User: The target is a PilT domain-containing protein from Chromatiaceae.

Target sequence: MNPPLKTLFDISVLVDALTNAEHPAPESSAALTLAATGHITGYVCAATIESLHDLLARTHGYPGASAKLSALRAMLEIAPVDAEVIDSAMGLGWRYFDDALIHECARVNGLDRVISLNAPDFDAATLPVLAPGELLRQVQAAAA

Starting minibinder sequence: SPLARDYSEAELERFASIAYALFVRPYPADVAAYGGEDPDEVTLRIKKRHASTPLDHVREYAGVFTEEQYDRAYELILAN

Backbone model:
Amino acid sequence: MNPPLKTLFDISVLVDALTNAEHPAPESSAALTLAATGHITGYVCAATIESLHDLLARTHGYPGASAKLSALRAMLEIAPVDAEVIDSAMGLGWRYFDDALIHECARVNGLDRVISLNAPDFDAATLPVLAPGELLRQVQAAAA
Amino acid sequence: SPLARDYSEAELERFASIAYALFVRPYPADVAAYGGEDPDEVTLRIKKRHASTPLDHVREYAGVFTEEQYDRAYELILAN
């Protein structure tokens, strides 16, 4: 298969990349570049957008948050959250519902993996959950 | 880099617009903190500082552009 793998970005990676313009996190920002340049097909969960806007607005004001979200939407697809995703996430019984929701959003929508700074919190994950550095290494290795 | 490939000028412009909005655009508070200086000069100084660091990180960690394309992306980012 040669199409870029479908990768769901957890809010942790997005916040890490976007909330410190003076010192952007190098691996999280580089992972976003892979989506921006088409080396992966990047997704964000629909439920993540509202939380991300709130966090960005605290740092950058509403116009700044809107500009960053518009830029993200130009490079990331939305993974929808419907009743199936919600019911599946609730059915996992994981310690952290937000992580179960992200995981099941990716799985139900046929995505290939999740990228997160909190991979250990994804209890009994059935999809790969990668840190940004792991994602970068896997994409480079696959291009070989 | 195994990820480097030939991007069109339009693709680089699209990347530069996205990168500007995500990483480079000056915060209003940062520009205001230089009260008494020309806002256009402050804005350009901040853009240059913000553009070079994330491009260097992308070069080191992702390697998606040729060196010529990194130089062009930097120019396009600053043009925003």

Expert: Every structure and every effect on binding here is a model's prediction, with no experiment behind it.

User: Does mutating the binder with L3Q, F23L and H57N weaken or strengthen its grip on the target?

Expert: The predicted grip weakens, so the starting design remains the baseline. Binder loop residue L3 rests against target H39, V139 and Q140 and makes a backbone hydrogen bond to H39; polar Q3 keeps none of this. In helix 1, F23L retains target S29 but loses target L18. In helix 3, H57N trades target P26 for A30. The whole binder also shifts, and no single mutation can be blamed.

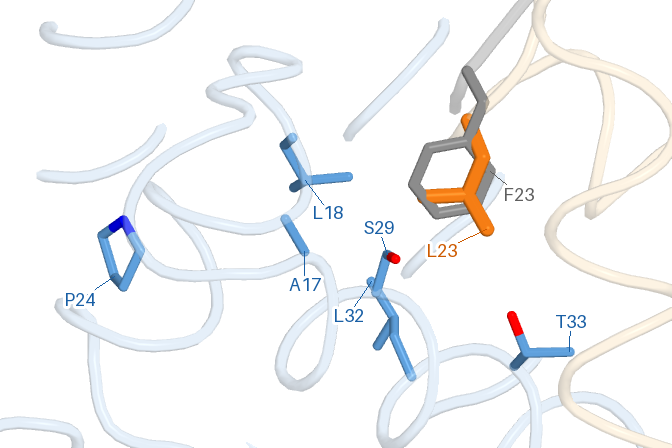
F23L near target L18, S29 and L32, with the old side chain gray, the new one orange and target residues blue. In every panel, a dashed line is a polar contact in that particular model; only those that persist from model to model count as bonds in the text.

User: Could F23L, H50F and A62L together weaken the interaction?

Expert: Yes, they are predicted to weaken it, and the baseline stays. Binder L23 only grazes the target, and F50 in helix 3 touches target E22 without the histidine's hydrogen bond. Binder loop residue L62 gains contact with target A30, T33 and L34, while binder F65 leaves target T37.

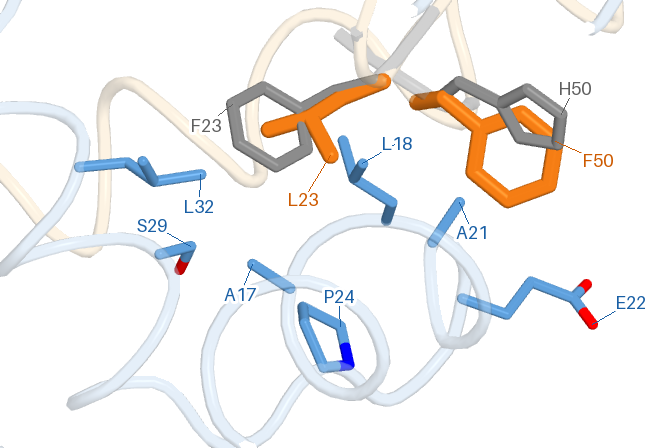
F23L and H50F with target L18, A21, E22 and S29.

User: Is binding better after the binder mutation A21D, or not?

Expert: Not better; predicted binding is about the same, and the mutation is dropped. Alanine and aspartate at this helix 1 position both just brush target A67, K68 and A71, which may be why the added charge matters little.

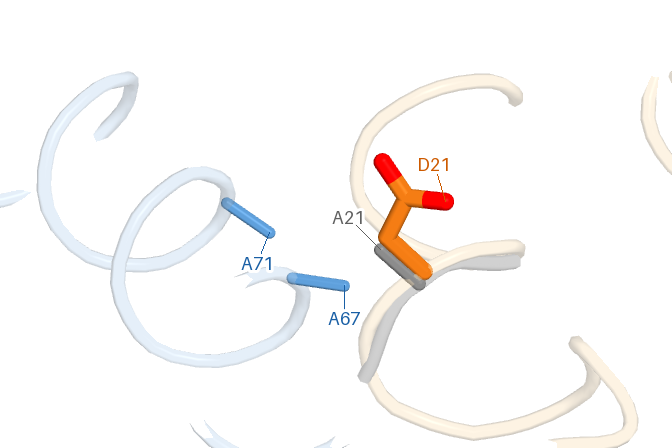
Binder A21D beside target A67 and A71.

User: Assess whether the R49L mutant is likely to gain or lose affinity.

Expert: Likely neither; computed affinity holds, and the baseline keeps R49. Leucine removes the salt bridge from helix 3 to target E22, and binder H50 loses its hold on target A21 and E22. This polar patch appears to contribute little, perhaps because water competes for its bonds.

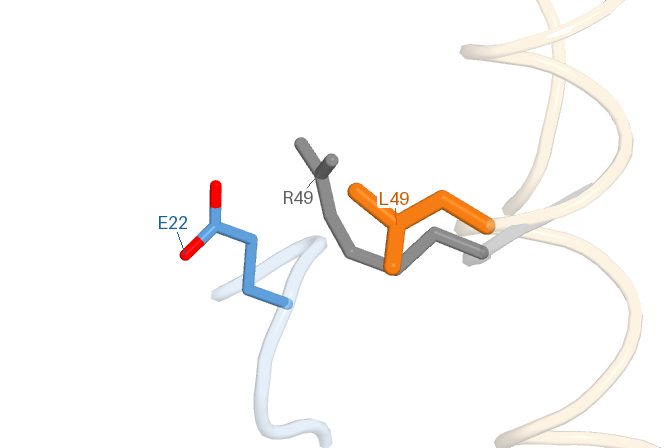
R49L beside target E22.

User: If the baseline acquires F23L alone, which direction does binding move?

Expert: Sharply downward in the prediction, so F23 stays. The phenylalanine lies against target L18 and S29, whereas the mutant has no reliable placement on the target, leaving its contacts unknown. The broad ring plausibly fills a space that leucine cannot.

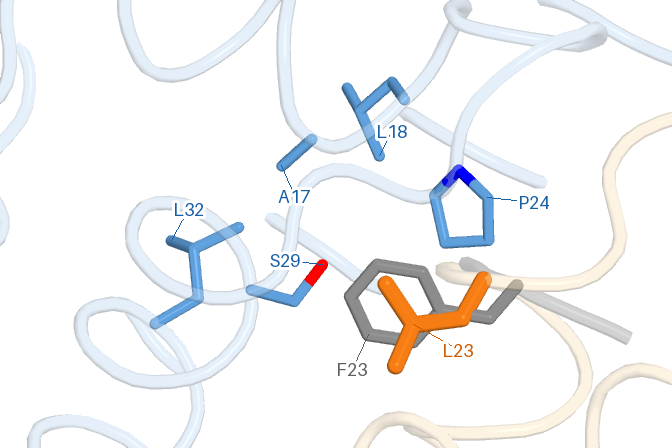
F23L with target A17, L18, P24, S29 and L32.

User: Good or bad for binding: A19F?

Expert: Good, according to the model, and this mutant becomes the baseline. Neither residue at this helix 1 position touches the target steadily. Elsewhere, binder A62 gains target A30, while binder R49 and H50 lose their bonds to target E22. The contacts do not clearly explain the gain, though the ring might help the binder's own packing.

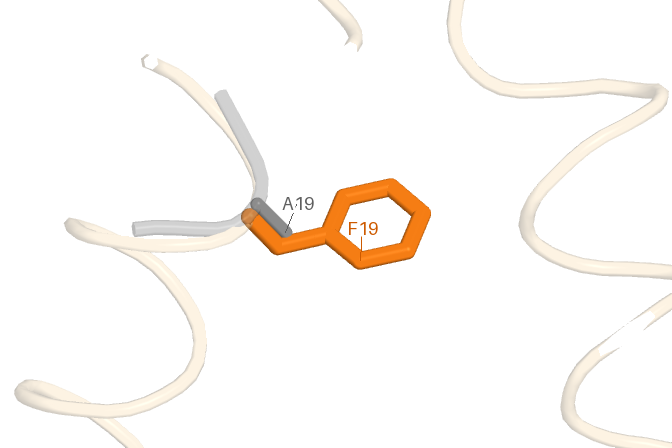
A19F, with no target residue near enough to be drawn.

User: Does G63P weaken or strengthen the grip?

Expert: It greatly weakens the modelled grip and is rejected. Binder G63 sits in a loop with no lasting target contact, and the mutant complex is too uncertain to interpret. Proline restricts a backbone that glycine leaves flexible, which may not suit the loop in this particular sequence.

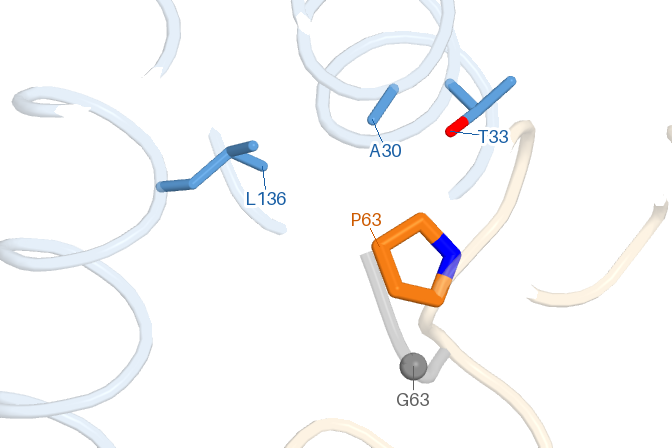
G63P with target A30, T33 and L136.

User: Could H57F weaken the interaction?

Expert: Unlikely; it is expected to stay similar, so H57 is kept. The histidine meets target P26, and phenylalanine extends across target P24, A25 and P26. Binder Y27 gains a hydrogen bond to target H60, while binder A62 loses target A30. Covering more of this target loop brings no evident net benefit.

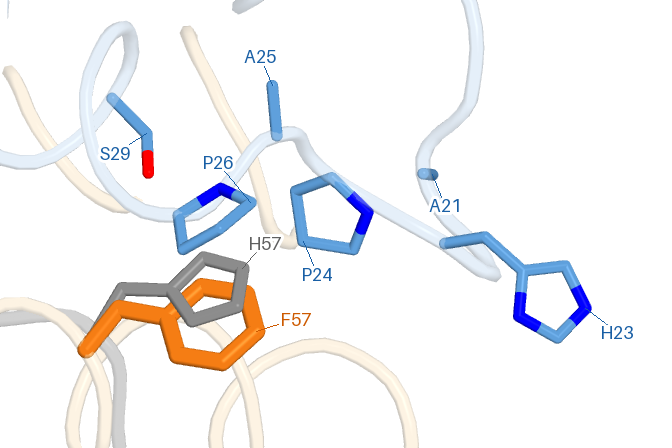
H57F alongside target P24, A25 and P26.

User: Is binding better after P54L, or not?

Expert: Better, yes, by a large predicted margin, and the baseline now carries A19F and P54L. Neither proline nor leucine at this helix 3 position makes steady target contact. Helix 1 changes, however: binder I18 gains target A71 and binder F19 gains target L32 and T33, while binder F15 gives up target T33 and A36. The effect looks indirect, perhaps through how the binder's helices sit together.

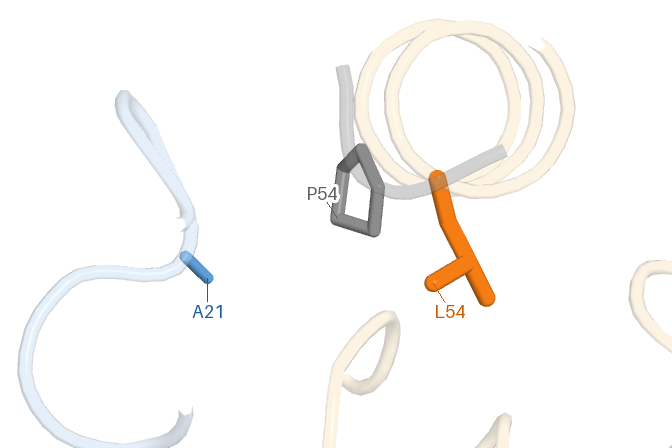
P54L near target A21.

User: Is the D30E mutant likely to gain or lose affinity?

Expert: Likely neither; modelled affinity holds, and the baseline is unchanged. Binder D30 in helix 2 has no stable target partner. The longer glutamate brings its negative charge near target E22, and binder Y27 loses target G64 and K68, apparently at little cost.

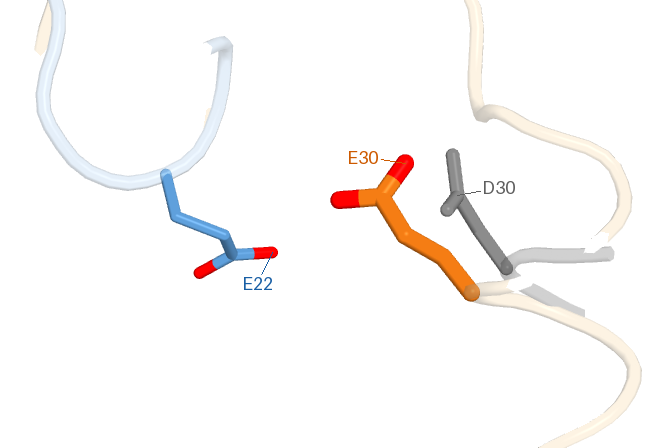
D30E near target E22.

User: Suppose the baseline acquires A62L. Which way does binding move?

Expert: Downward, the model suggests, so A62 stays. In this baseline the alanine nestles against target A30 and T33, with a backbone hydrogen bond to target Q140. Leucine adds target L34 but loses that bond, and binder F19 and V64 lose target L32 and T33, respectively. The extra bulk probably disturbs a close fit.

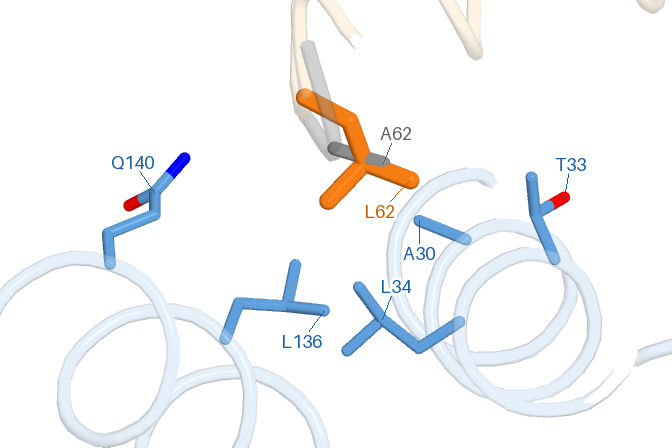
A62L among target A30, T33, L34, L136 and Q140.

User: Good or bad for binding: V58I?

Expert: Neither, as predicted, and it is not carried forward. Both branched side chains in helix 3 lean on target T33. Some contacts shift elsewhere, but the extra carbon finds no new partner.

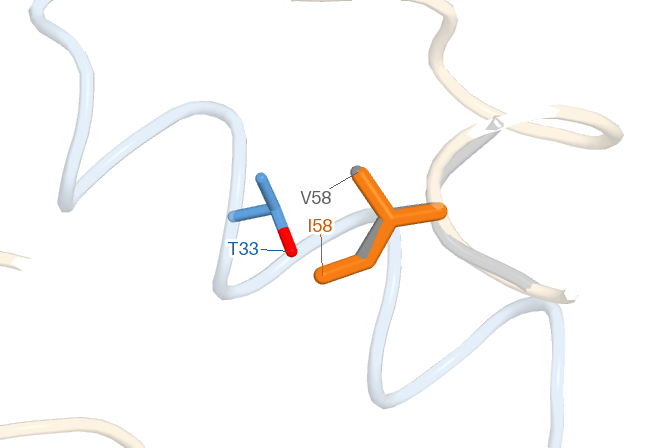
V58I beside target T33.

User: Does A21V in the binder weaken or strengthen the grip?

Expert: Neither; the computed grip is essentially unchanged, and the baseline stands. Valine settles against target A67 and A71, which alanine only skims. Binder F19 gains target M75, but binder Y27 loses target G64 and K68, so gains and losses may cancel.

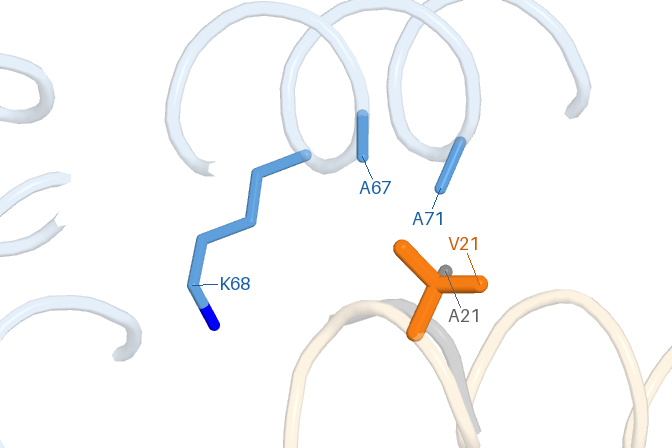
Binder A21V with target A67, K68 and A71.

User: Could R49E, A62M and F65L together weaken the interaction?

Expert: Yes, the predicted weakening is large, and none is kept. R49E removes the salt bridge to target E22, which is present again in this baseline. A62M reaches target L34 but loses the backbone bond to target Q140, and F65L gives up the loop's contact with target T37. Methionine echoes leucine at position 62, although this mutant cannot separate the effects.

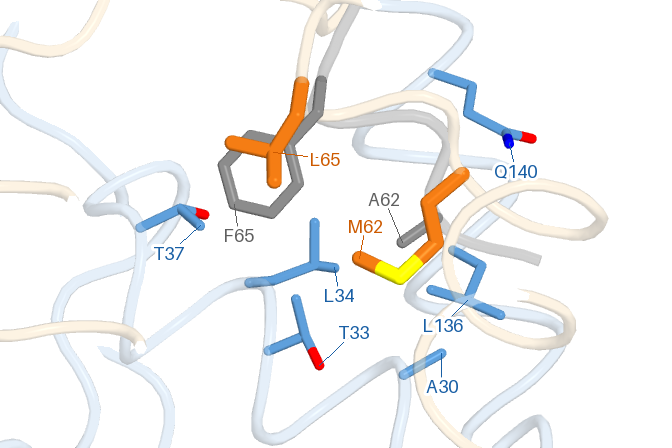
A62M and F65L with target A30, T33, L34, T37 and Q140.

User: Is binding better after L22M, or not?

Expert: No, it is predicted to be worse, so L22 remains. This helix 1 leucine fits among target L18, K68, A71 and L72. Methionine keeps the backbone hydrogen bond to target K68, but its packing moves from that residue to target M75, which binder I18 no longer touches. The branched, less flexible leucine seems to match this largely hydrophobic patch better.

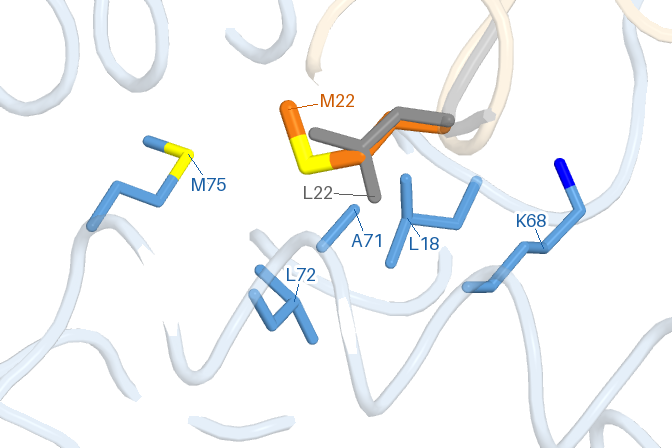
L22M among target L18, K68, A71, L72 and M75.

User: Assess whether the mutant with L3E, I18V and R49M gains or loses affinity.

Expert: It is expected to lose a great deal, and the baseline stays. Like glutamine earlier, glutamate at binder position 3 loses target H39, V139 and Q140. The shorter binder V18 keeps target A71 and M75 but misses A74, and R49M ends the salt bridge to target E22. Since R49L is tolerated in the starting design, L3E and I18V are the likelier causes, though neither is isolated.

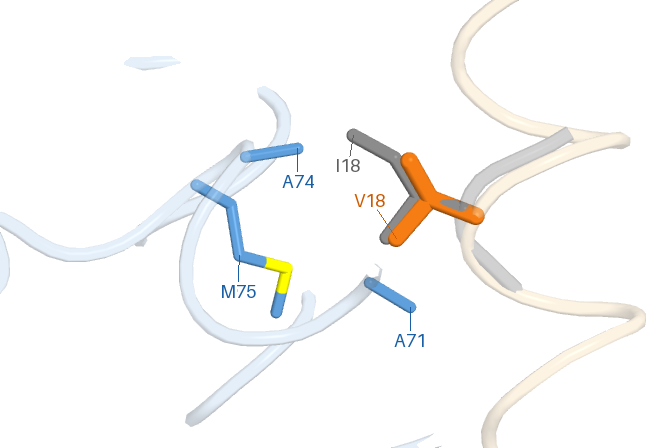
I18V with target A71, A74 and M75.

User: If the baseline takes on A62K, where does binding go?

Expert: Steeply downward in the model, so alanine is retained. Lysine hydrogen-bonds to target T33 and reaches L34, but loses target A30 and the backbone bond to Q140. Binder P2 and L3 also part from target A143 and Q140, respectively. A long, charged side chain probably fits poorly in this tight, mostly nonpolar spot.

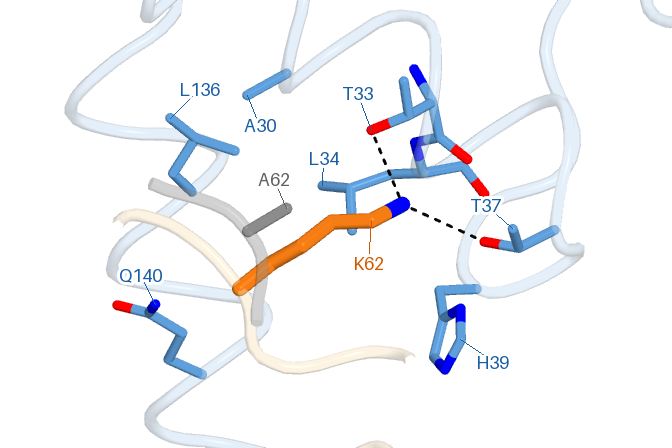
A62K among target A30, T33, L34 and Q140.

User: Good or bad for binding: A21Y, Y61L and G63P together in the binder?

Expert: Good, by prediction, and all three join the baseline. Binder Y21 only grazes target A67, K68 and A71, as alanine does. In helix 3, L61 keeps the tyrosine's contacts with target P26 and E27 and its backbone bond to target Q140, and adds target A30. Binder P63 lightly brushes target Q140, while binder F23 gains target L32. G63P alone is strongly unfavorable on an earlier baseline, so its effect seems to depend on the surrounding sequence. No single mutation can take the credit.

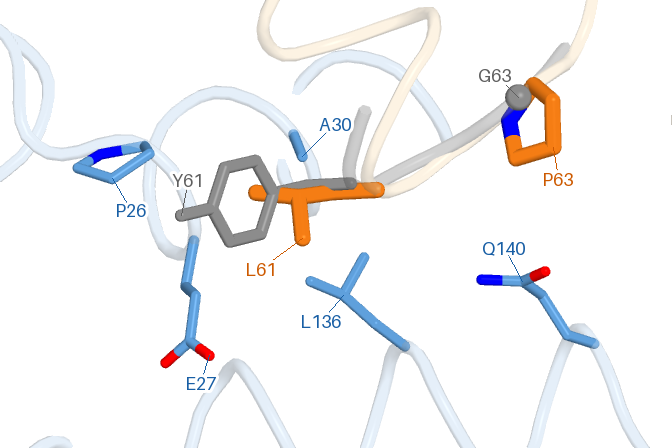
Y61L and G63P with target P26, E27, A30, L136 and Q140.

User: Which design is best overall?

Expert: The one carrying A19F, A21Y, P54L, Y61L and G63P. It is predicted to bind far better than the start, with a confidently modelled interface.

Final sequence: SPLARDYSEAELERFASIFYYLFVRPYPADVAAYGGEDPDEVTLRIKKRHASTLLDHVRELAPVFTEEQYDRAYELILAN

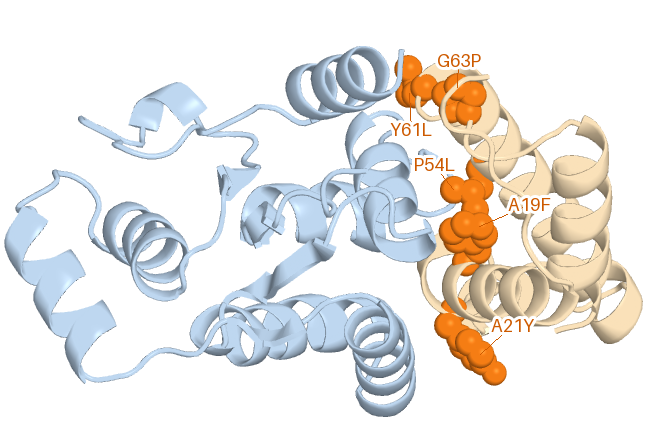
The whole final complex, with the target pale blue, the binder pale orange and side chains that differ from the start as orange spheres.

User: What does this target want from a binder?

Expert: The predictions favor a closely fitted hydrophobic face. On binder helix 1, that means aromatic F23 against target L18, S29 and L32, and branched L22 against target L18, K68, A71 and L72. Binder position 62 does best as a small alanine beside target A30. Binder L3 near target H39, I18 on target A74 and M75, and F65 on target T37 also look worth keeping hydrophobic and full-sized, though that evidence comes from combined mutations.

The predictions also favor phenylalanine at binder position 19 and leucine at 54, sites that start without steady target contact, so residues behind the interface deserve attention. Binder Y21, L61 and P63 are supported only as a set. Single mutations at binder positions 21, 30, 49, 57 and 58 change little, and the salt bridge to target E22 appears dispensable.

The mutations to avoid are leucine at binder position 23, methionine at 22, bulky side chains at 62 and probably polar ones at 3, along with proline at 63 outside the sequence that accommodates it.